The binder covers a patch of strands and adjoining loops on a DUF7352 domain-containing protein from Deinococcus. This surface offers nonpolar and charged side chains along with exposed backbone. Every structure and outcome here is computed, and none comes from a binding measurement.

Target sequence: MTRDIIFKYPLQHGPDGTVLTLPHGAQPVHAGLQRTGPQLWIRHVDSRQGPTDVRTFRIVATGEVFPVDAGHIATYFSGDLVWHVIELTRPKAPARPSSGWLS

Starting binder, a helical minibinder of 85 residues: SKKMSKKERKLLKRFVKRIKKIMKKYGYEFKPYKGDKSLAALIKGLKGNGKLVAIVIIGYAIQLVSDDPEARKELNELKEELEAA

Backbone model:
């Protein structure tokens, strides 16, 4: 019987964000700060088999600029601090980046 | 936990000094190491990564001035410089 599960995934501050390989269709549902740092709770299938996507999440502060094509995932509070988790649009690794350069 | 390297400590000190200068220019009192328990907890979790500590501190500064377009702009420009450092 296929079932869903919610796991938490640690997030890192910084411009490169946090890169996760997640089951296809994974749904972030909450973000928050715990003693071990910022976390993102994600609902996905309870299986390590099947298709996956590479997804990139970045933490930004209120008033911080970020790419216009990024999606908003969650906003969380830590005392008076307000943080936003956004999802960056990243191209997949180039399949043949060098094929066009020599011609 | 891992101790911050001399290079990372110098980078952190340089950027915090620049953030404080901008905050003072626009009339904001800024004490990133004192008084805010949420910020202190975040910094502790970065395990001595000076660049990431500076990124968190500038994010805190930006949200303090988010209603001030000129201060927000200067801090965002400084953040871009920090991220490239």
């Amino acid at each position: 019987m296929t079932r869903d599960i919610i796991f938490k995934y640690p997030l890192q501050h910084g411009p490169d964000g946090t890169v996760l390989t997640l089951p296809h269709g994974a749904q972030p549902v909450h973000a928050g700060l715990q003693r071990t740092g910022p976390q993102l709770w994600i609902r996905h299938v309870d299986s390590r088999q099947g298709p996956t996507d590479v997804r990139t999440f970045r933490i930004v502060a209120t008033g911080e600029v970020f790419p216009v094509d990024a999606g908003h995932i969650a906003t969380y509070f830590s005392g008076d601090l307000v943080w936003h988790v956004i999802e960056l649009t990243r191209p997949k690794a180039p399949a043949r980046p060098s094929s066009g350069w020599l011609s | 936990s891992k101790k911050m390297s001399k290079k990372e400590r110098k980078l952190l000190k340089r950027f915090v000094k620049r953030i404080k200068k901008i905050m003072k220019k626009y009339g904001y009192e800024f004490k990133p190491y004192k008084g805010d328990k949420s910020l202190a907890a975040l910094i502790k979790g970065l395990k001595g990564n000076g660049k990431l500590v500076a990124i968190v501190i500038i994010g805190y500064a930006i949200q303090l001035v988010s209603d001030d377009p000129e201060a927000r702009k200067e801090l965002n420009e400084l953040k871009e410089e920090l991220e490239a450092a």

What happens with the binder changes I62→V, K79→R and E83→L? I62 lies against target G63 and E64, K79 forms a salt bridge with target E64, and E83 touches target P15 and pairs with target R58.

Result: Computed binding goes down from the starting design. V62 and R79 keep the old contacts, but L83 retains only target P15, and binder I55 leaves target G14. The lost salt bridge may contribute, though the changes are not separated.

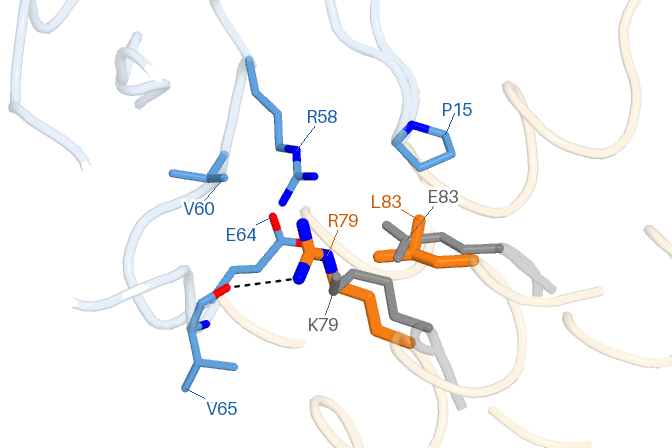
K79→R and E83→L near target P15, R58 and E64, with old side chains gray, new ones orange and target residues blue. Here and below, any dashes link polar atoms that lie close in one sampled model; some don't hold up in repeat predictions, and the text doesn't count them.

How do S38→A and L42→I fare? S38 hydrogen-bonds to the backbone of target S78 and touches target L81, while L42 rests on target H13 and W83.

Result: Predicted affinity is about the same. A38 keeps only a contact with target S78, and I42 meets target L33 and W83. Either the hydrogen bond matters little or the new packing offsets its loss.

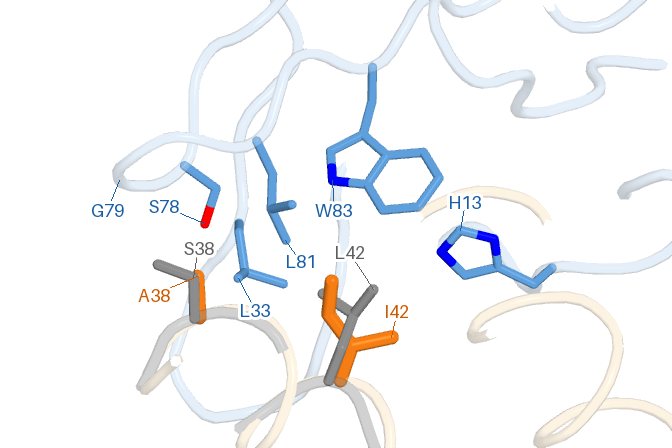
S38→A and L42→I near target H13, L33, S78 and W83.

What follows from L52→S and I55→H in the third helix? L52 grazes target H13 and G14, and I55 sits against that glycine.

Result: The mutant is predicted to bind better and becomes the best design so far. S52 hydrogen-bonds to the backbone of target H13, H55 spans target G14 and P15, and binder K51 also reaches that proline. Polar side chains plausibly suit this loop's exposed backbone, but neither change can be credited alone.

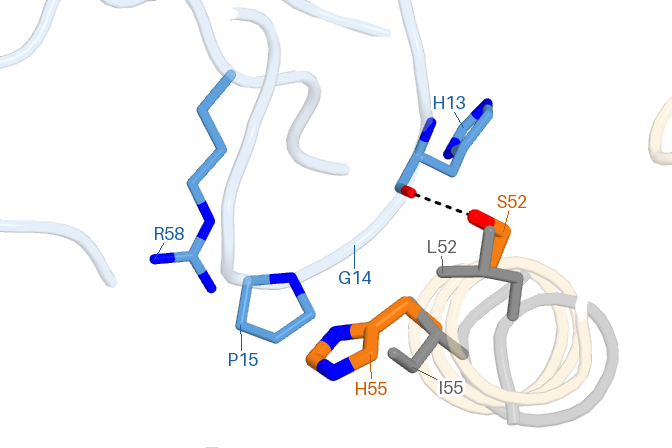
L52→S and I55→H near target H13, G14, P15 and R58.

What does G59→A do? This third-helix glycine only brushes target A61, E64 and W83.

Result: Computed binding holds about level. The added methyl group meets target W83 and binder H55 hydrogen-bonds to target R58, but binder S52 loses its backbone bond. Gains and losses may cancel.

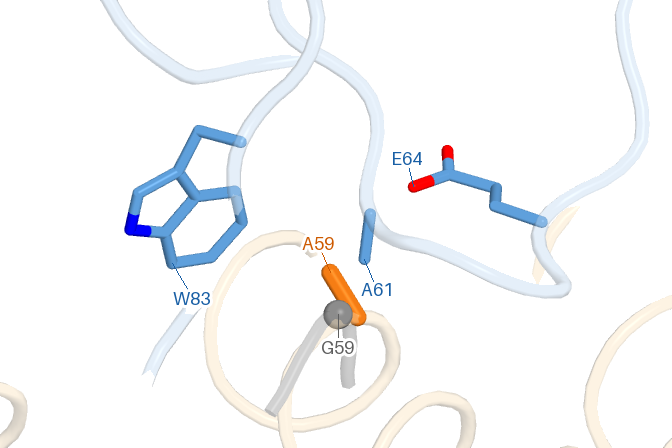
G59→A near target A61, E64 and W83.

How does I62→T fare, where isoleucine covers target G63 and E64?

Result: It scores below the best design so far. The threonine touches target G63 but not E64, although binder Q63 gains contact with target A61. A shorter, more polar side chain probably covers this loop less well.

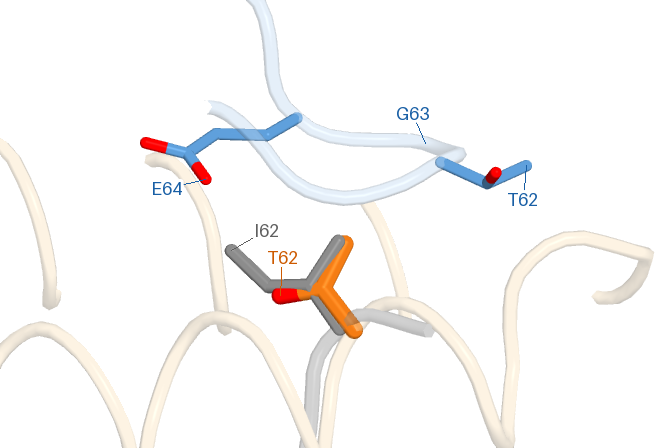
I62→T near target T62, G63 and E64.

What about S38→T with H55→I? S38 bonds to the backbone of target S78, and H55 lies over target G14 and P15.

Result: Predicted affinity is lower. T38 touches target S78 and L81 without the hydrogen bond, I55 keeps the loop contacts, and binder S66 leaves target T62. This fits a preference for histidine at 55, though the threonine could also be responsible.

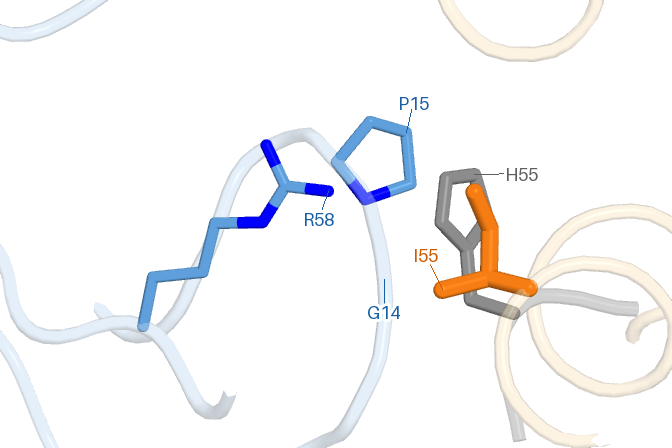
H55→I near target G14, P15 and R58.

What comes of K51→Y, Q63→R and E80→V? K51 touches target P15 and pairs with target D16. Q63 lies against target L81 and V82, bonding to the latter's backbone, and E80 grazes target V65.

Result: The mutant is predicted to bind worse. Y51 loses the salt bridge, R63 trades the glutamine's contacts for a bond to the backbone of target D80, and V80 has no lasting partner. The losses at either 51 or 63 could explain the drop.

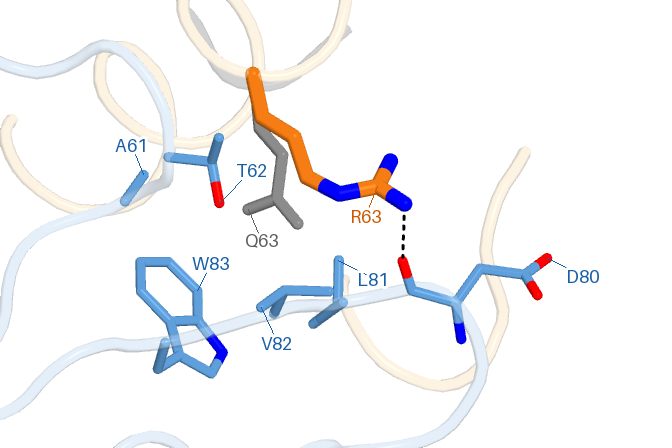
Q63→R near target D80, L81 and V82.

What is the effect of D36→I, at a binder loop position that just skims target L81?

Result: Computed binding goes down. Isoleucine makes the same marginal contact, so the contacts do not explain the decline.

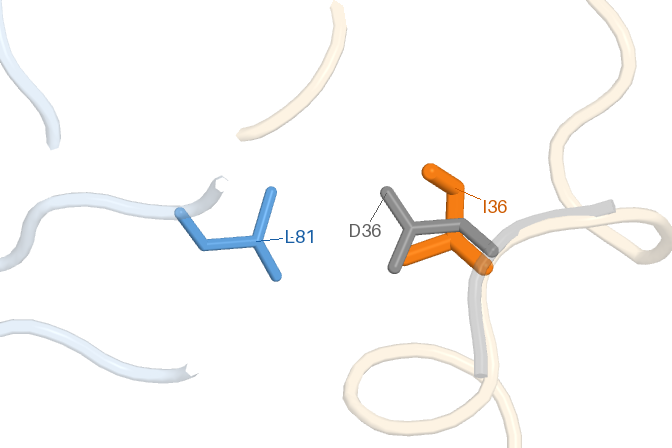
D36→I near target L81.

How does N76→D fare in the fourth helix? N76 hydrogen-bonds to the backbone of target G63 and V65 and rests against that valine.

Result: Predicted affinity is far lower, and the binder can no longer be placed reliably on the target. Asparagine's amide can both donate and accept hydrogen bonds, whereas aspartate only accepts. The change probably removes a needed donor and sets a negative charge against a backbone carbonyl.

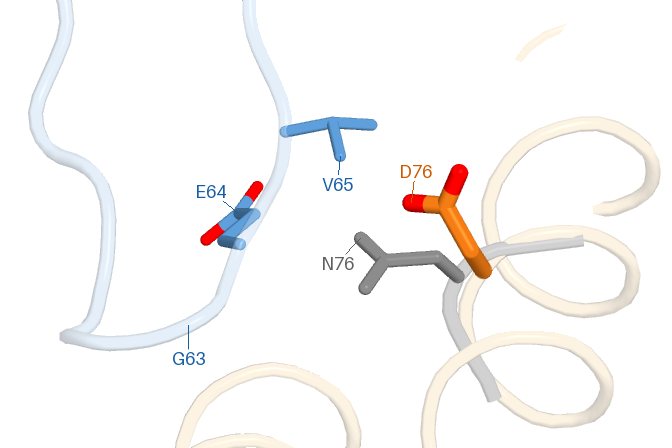
N76→D near target G63, E64 and V65.

What happens with D36→F and E83→D? D36 skims target L81, while E83 touches target P15 and pairs with target R58.

Result: The mutant scores about level with the best design so far. F36 finds no steady partner, and the shorter D83 keeps target P15 but loses the salt bridge. Binder F15 gains target W101 as binder L42 leaves target H13. The salt bridge appears dispensable in this setting.

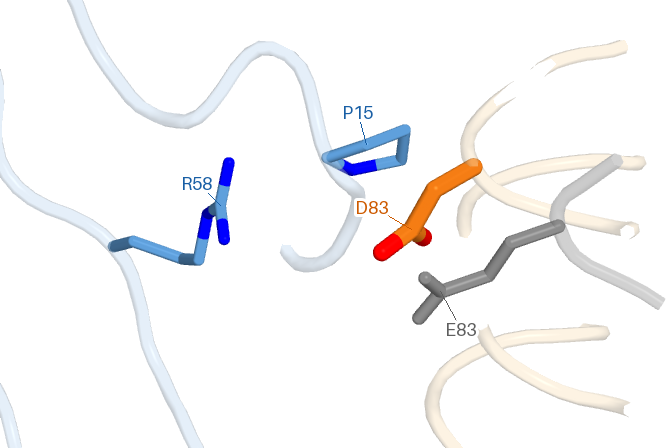
E83→D near target P15 and R58.

What do S66→E and K79→L do? S66 touches target T62. K79 pairs with target E64 and bonds to the backbone of target V65, but sits near the like charge of target R58.

Result: Computed binding is essentially unchanged. E66 loses steady contact, L79 simply leans on target E64, and binder H55 gains hydrogen bonds to target G14 and E64. These bonds and reduced charge repulsion may offset the losses.

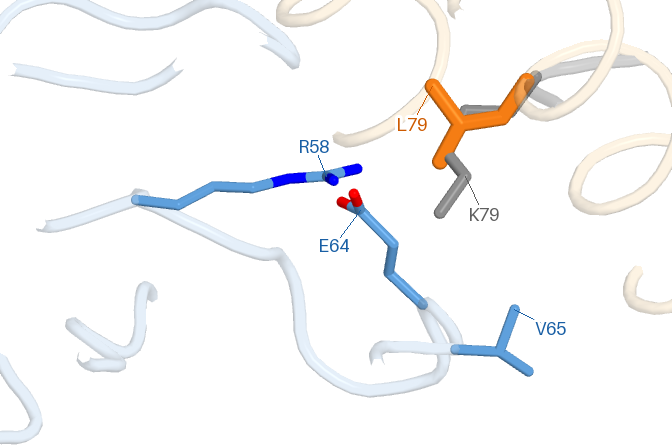
K79→L near target R58, E64 and V65.

How about Y60→R, R72→Y and E80→F? Y60 rests on target L81, R72 rests on target G63, and E80 grazes target V65.

Result: This mutant is predicted to bind worse. R60 still reaches target L81 and F80 settles against target V65, but Y72 hardly meets target G63. Looser contact there, or a charge beside the target's leucine, may outweigh the gain.

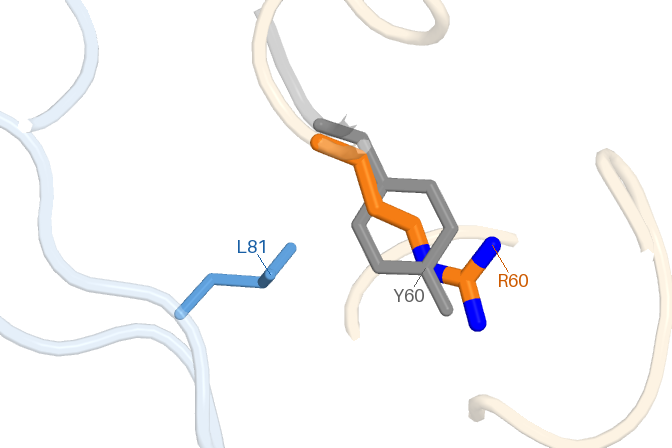
Y60→R near target L81.

What follows from H55→M, G59→H and Q63→Y, along one face of the third helix? H55 covers target G14 and P15, G59 brushes target A61, E64 and W83, and Q63 engages target L81 and V82.

Result: Computed binding falls steeply, and no dependable arrangement of the complex emerges. Larger side chains at 59 and 63 may crowd the target's strands, but no single change can be blamed.

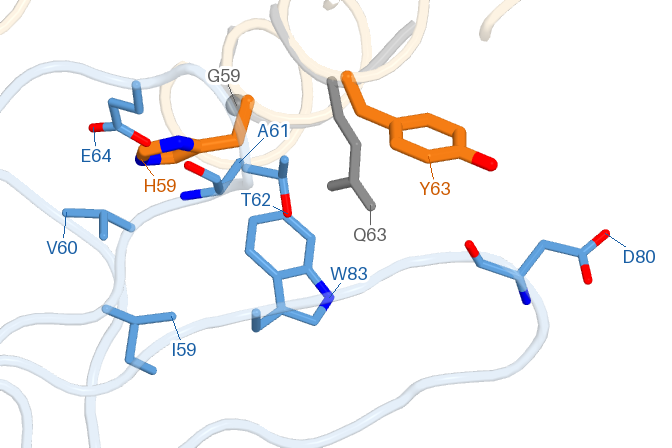
G59→H and Q63→Y, laid onto the earlier design's pose, near target A61, E64, D80 and W83.

What comes of I62→M, K79→Y and E83→Y? I62 covers target G63 and E64, while K79 and E83 form salt bridges with target E64 and R58, respectively.

Result: Predicted affinity stays about the same, and the binder shifts position. M62 touches target G63, Y79 touches target E64, and Y83 lies against target G14, P15 and R58 while hydrogen-bonding to target E64. The tyrosine contacts may stand in for the salt bridges.

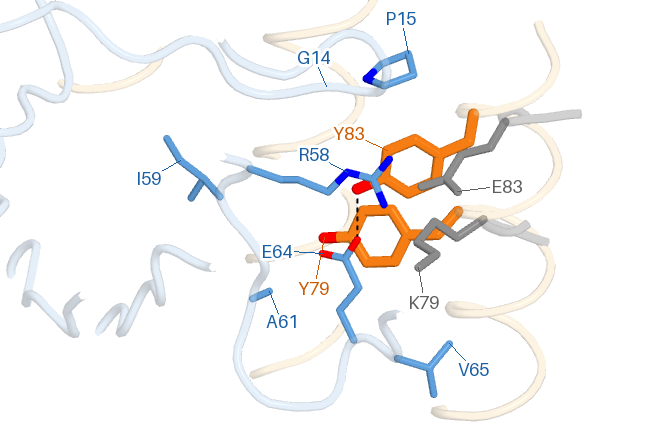
K79→Y and E83→Y near target G14, P15, R58 and E64.

How do D36→N, S38→A and G59→A fare together? D36 skims target L81, S38 bonds to the backbone of target S78, and G59 brushes target A61, E64 and W83.

Result: The mutant scores above the best design so far and replaces it. N36 now rests on target L81, A38 on target S78 and A59 on target W83, while binder H55 hydrogen-bonds to target R58. Since G59→A alone made little difference, the gain probably involves the other changes or the combination.

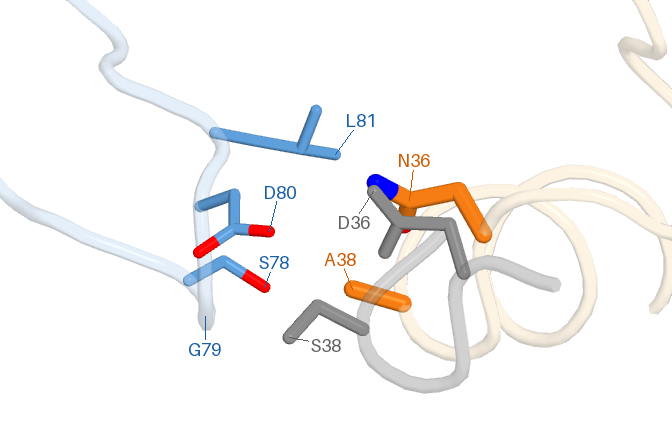
D36→N and S38→A near target S78, G79, D80 and L81.

What about L39→F, Q63→F and E80→M? L39 grazes target L81 and E80 grazes target V65. Q63 touches target A61, L81 and V82 and bonds to that valine's backbone.

Result: Computed binding hardly moves. Both phenylalanines meet target L81, and F63 keeps target V82 without the hydrogen bond. M80 makes no lasting contact, and binder A38 leaves target S78. Added nonpolar contact may compensate for the lost bond.

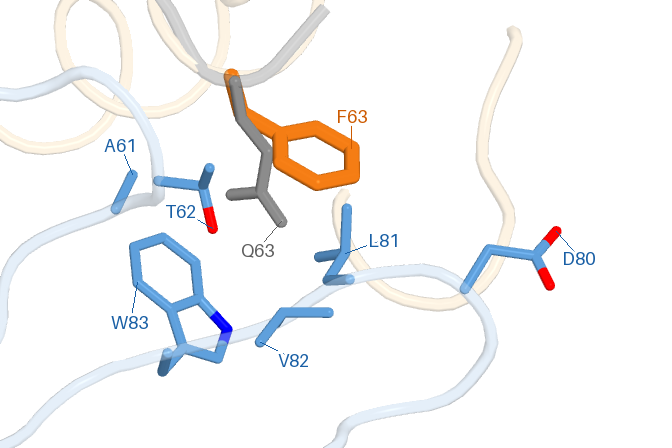
Q63→F near target A61, L81 and V82.

What does L42→I do by itself, where leucine now touches only target H13?

Result: Computed binding goes up, and the change is kept. I42 reaches both target H13 and W83, and binder V56 also meets that tryptophan. Paired with S38→A in the starting design, this change made little difference, so isoleucine's shape probably helps only in suitable surroundings.

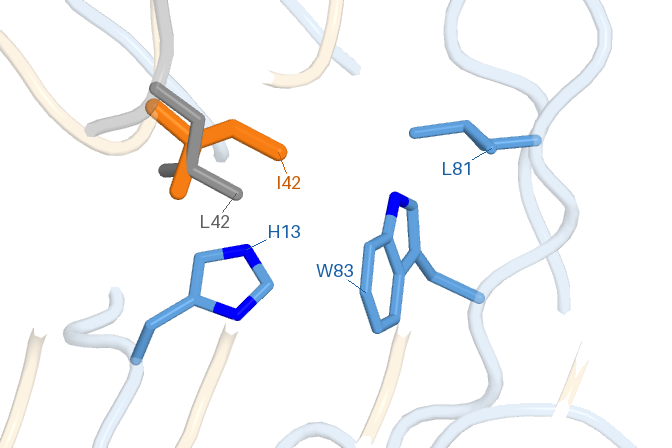
L42→I near target H13, L81 and W83.

The best design overall carries D36→N, S38→A, L42→I, L52→S, I55→H and G59→A. It is predicted to bind far better than the start, with a confidently modelled interface.

Final sequence: SKKMSKKERKLLKRFVKRIKKIMKKYGYEFKPYKGNKALAAIIKGLKGNGKSVAHVIIAYAIQLVSDDPEARKELNELKEELEAA

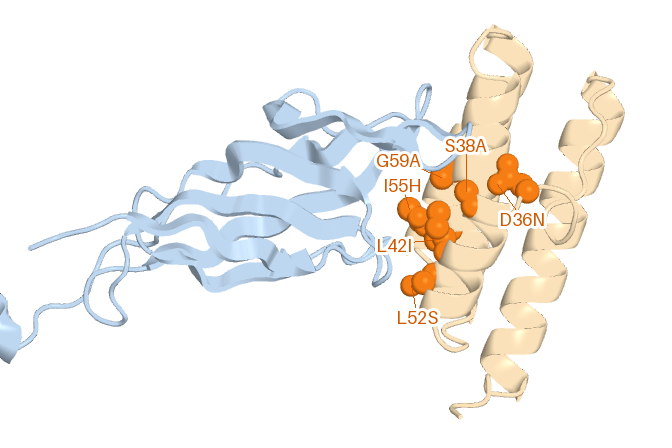
The final complex, with the target pale blue, the binder pale orange and side chains that differ from the start as orange spheres.

The predictions favor a binder that meets this target's exposed backbone with uncharged polar groups and its nonpolar side chains with close packing. The clearest case is asparagine at binder position 76, bonded to target G63 and V65, with isoleucine at 62 covering the same loop. Binder I42, V56 and a small A59 gather around target W83, while binder N36, A38, Y60 and Q63 surround target L81, with N36 also bonding to target D80. Serine at 52 and histidine at 55 are favored as a pair beside the target loop from H13 to P15.

The salt bridges from binder 79 and 83 and the backbone bond from 63 appear replaceable when other contacts compensate. The predictions argue strongly against aspartate at 76, and also against threonine at 62 and isoleucine at 36. Bulky residues at both 59 and 63 look best avoided too, though that evidence comes only from combined changes.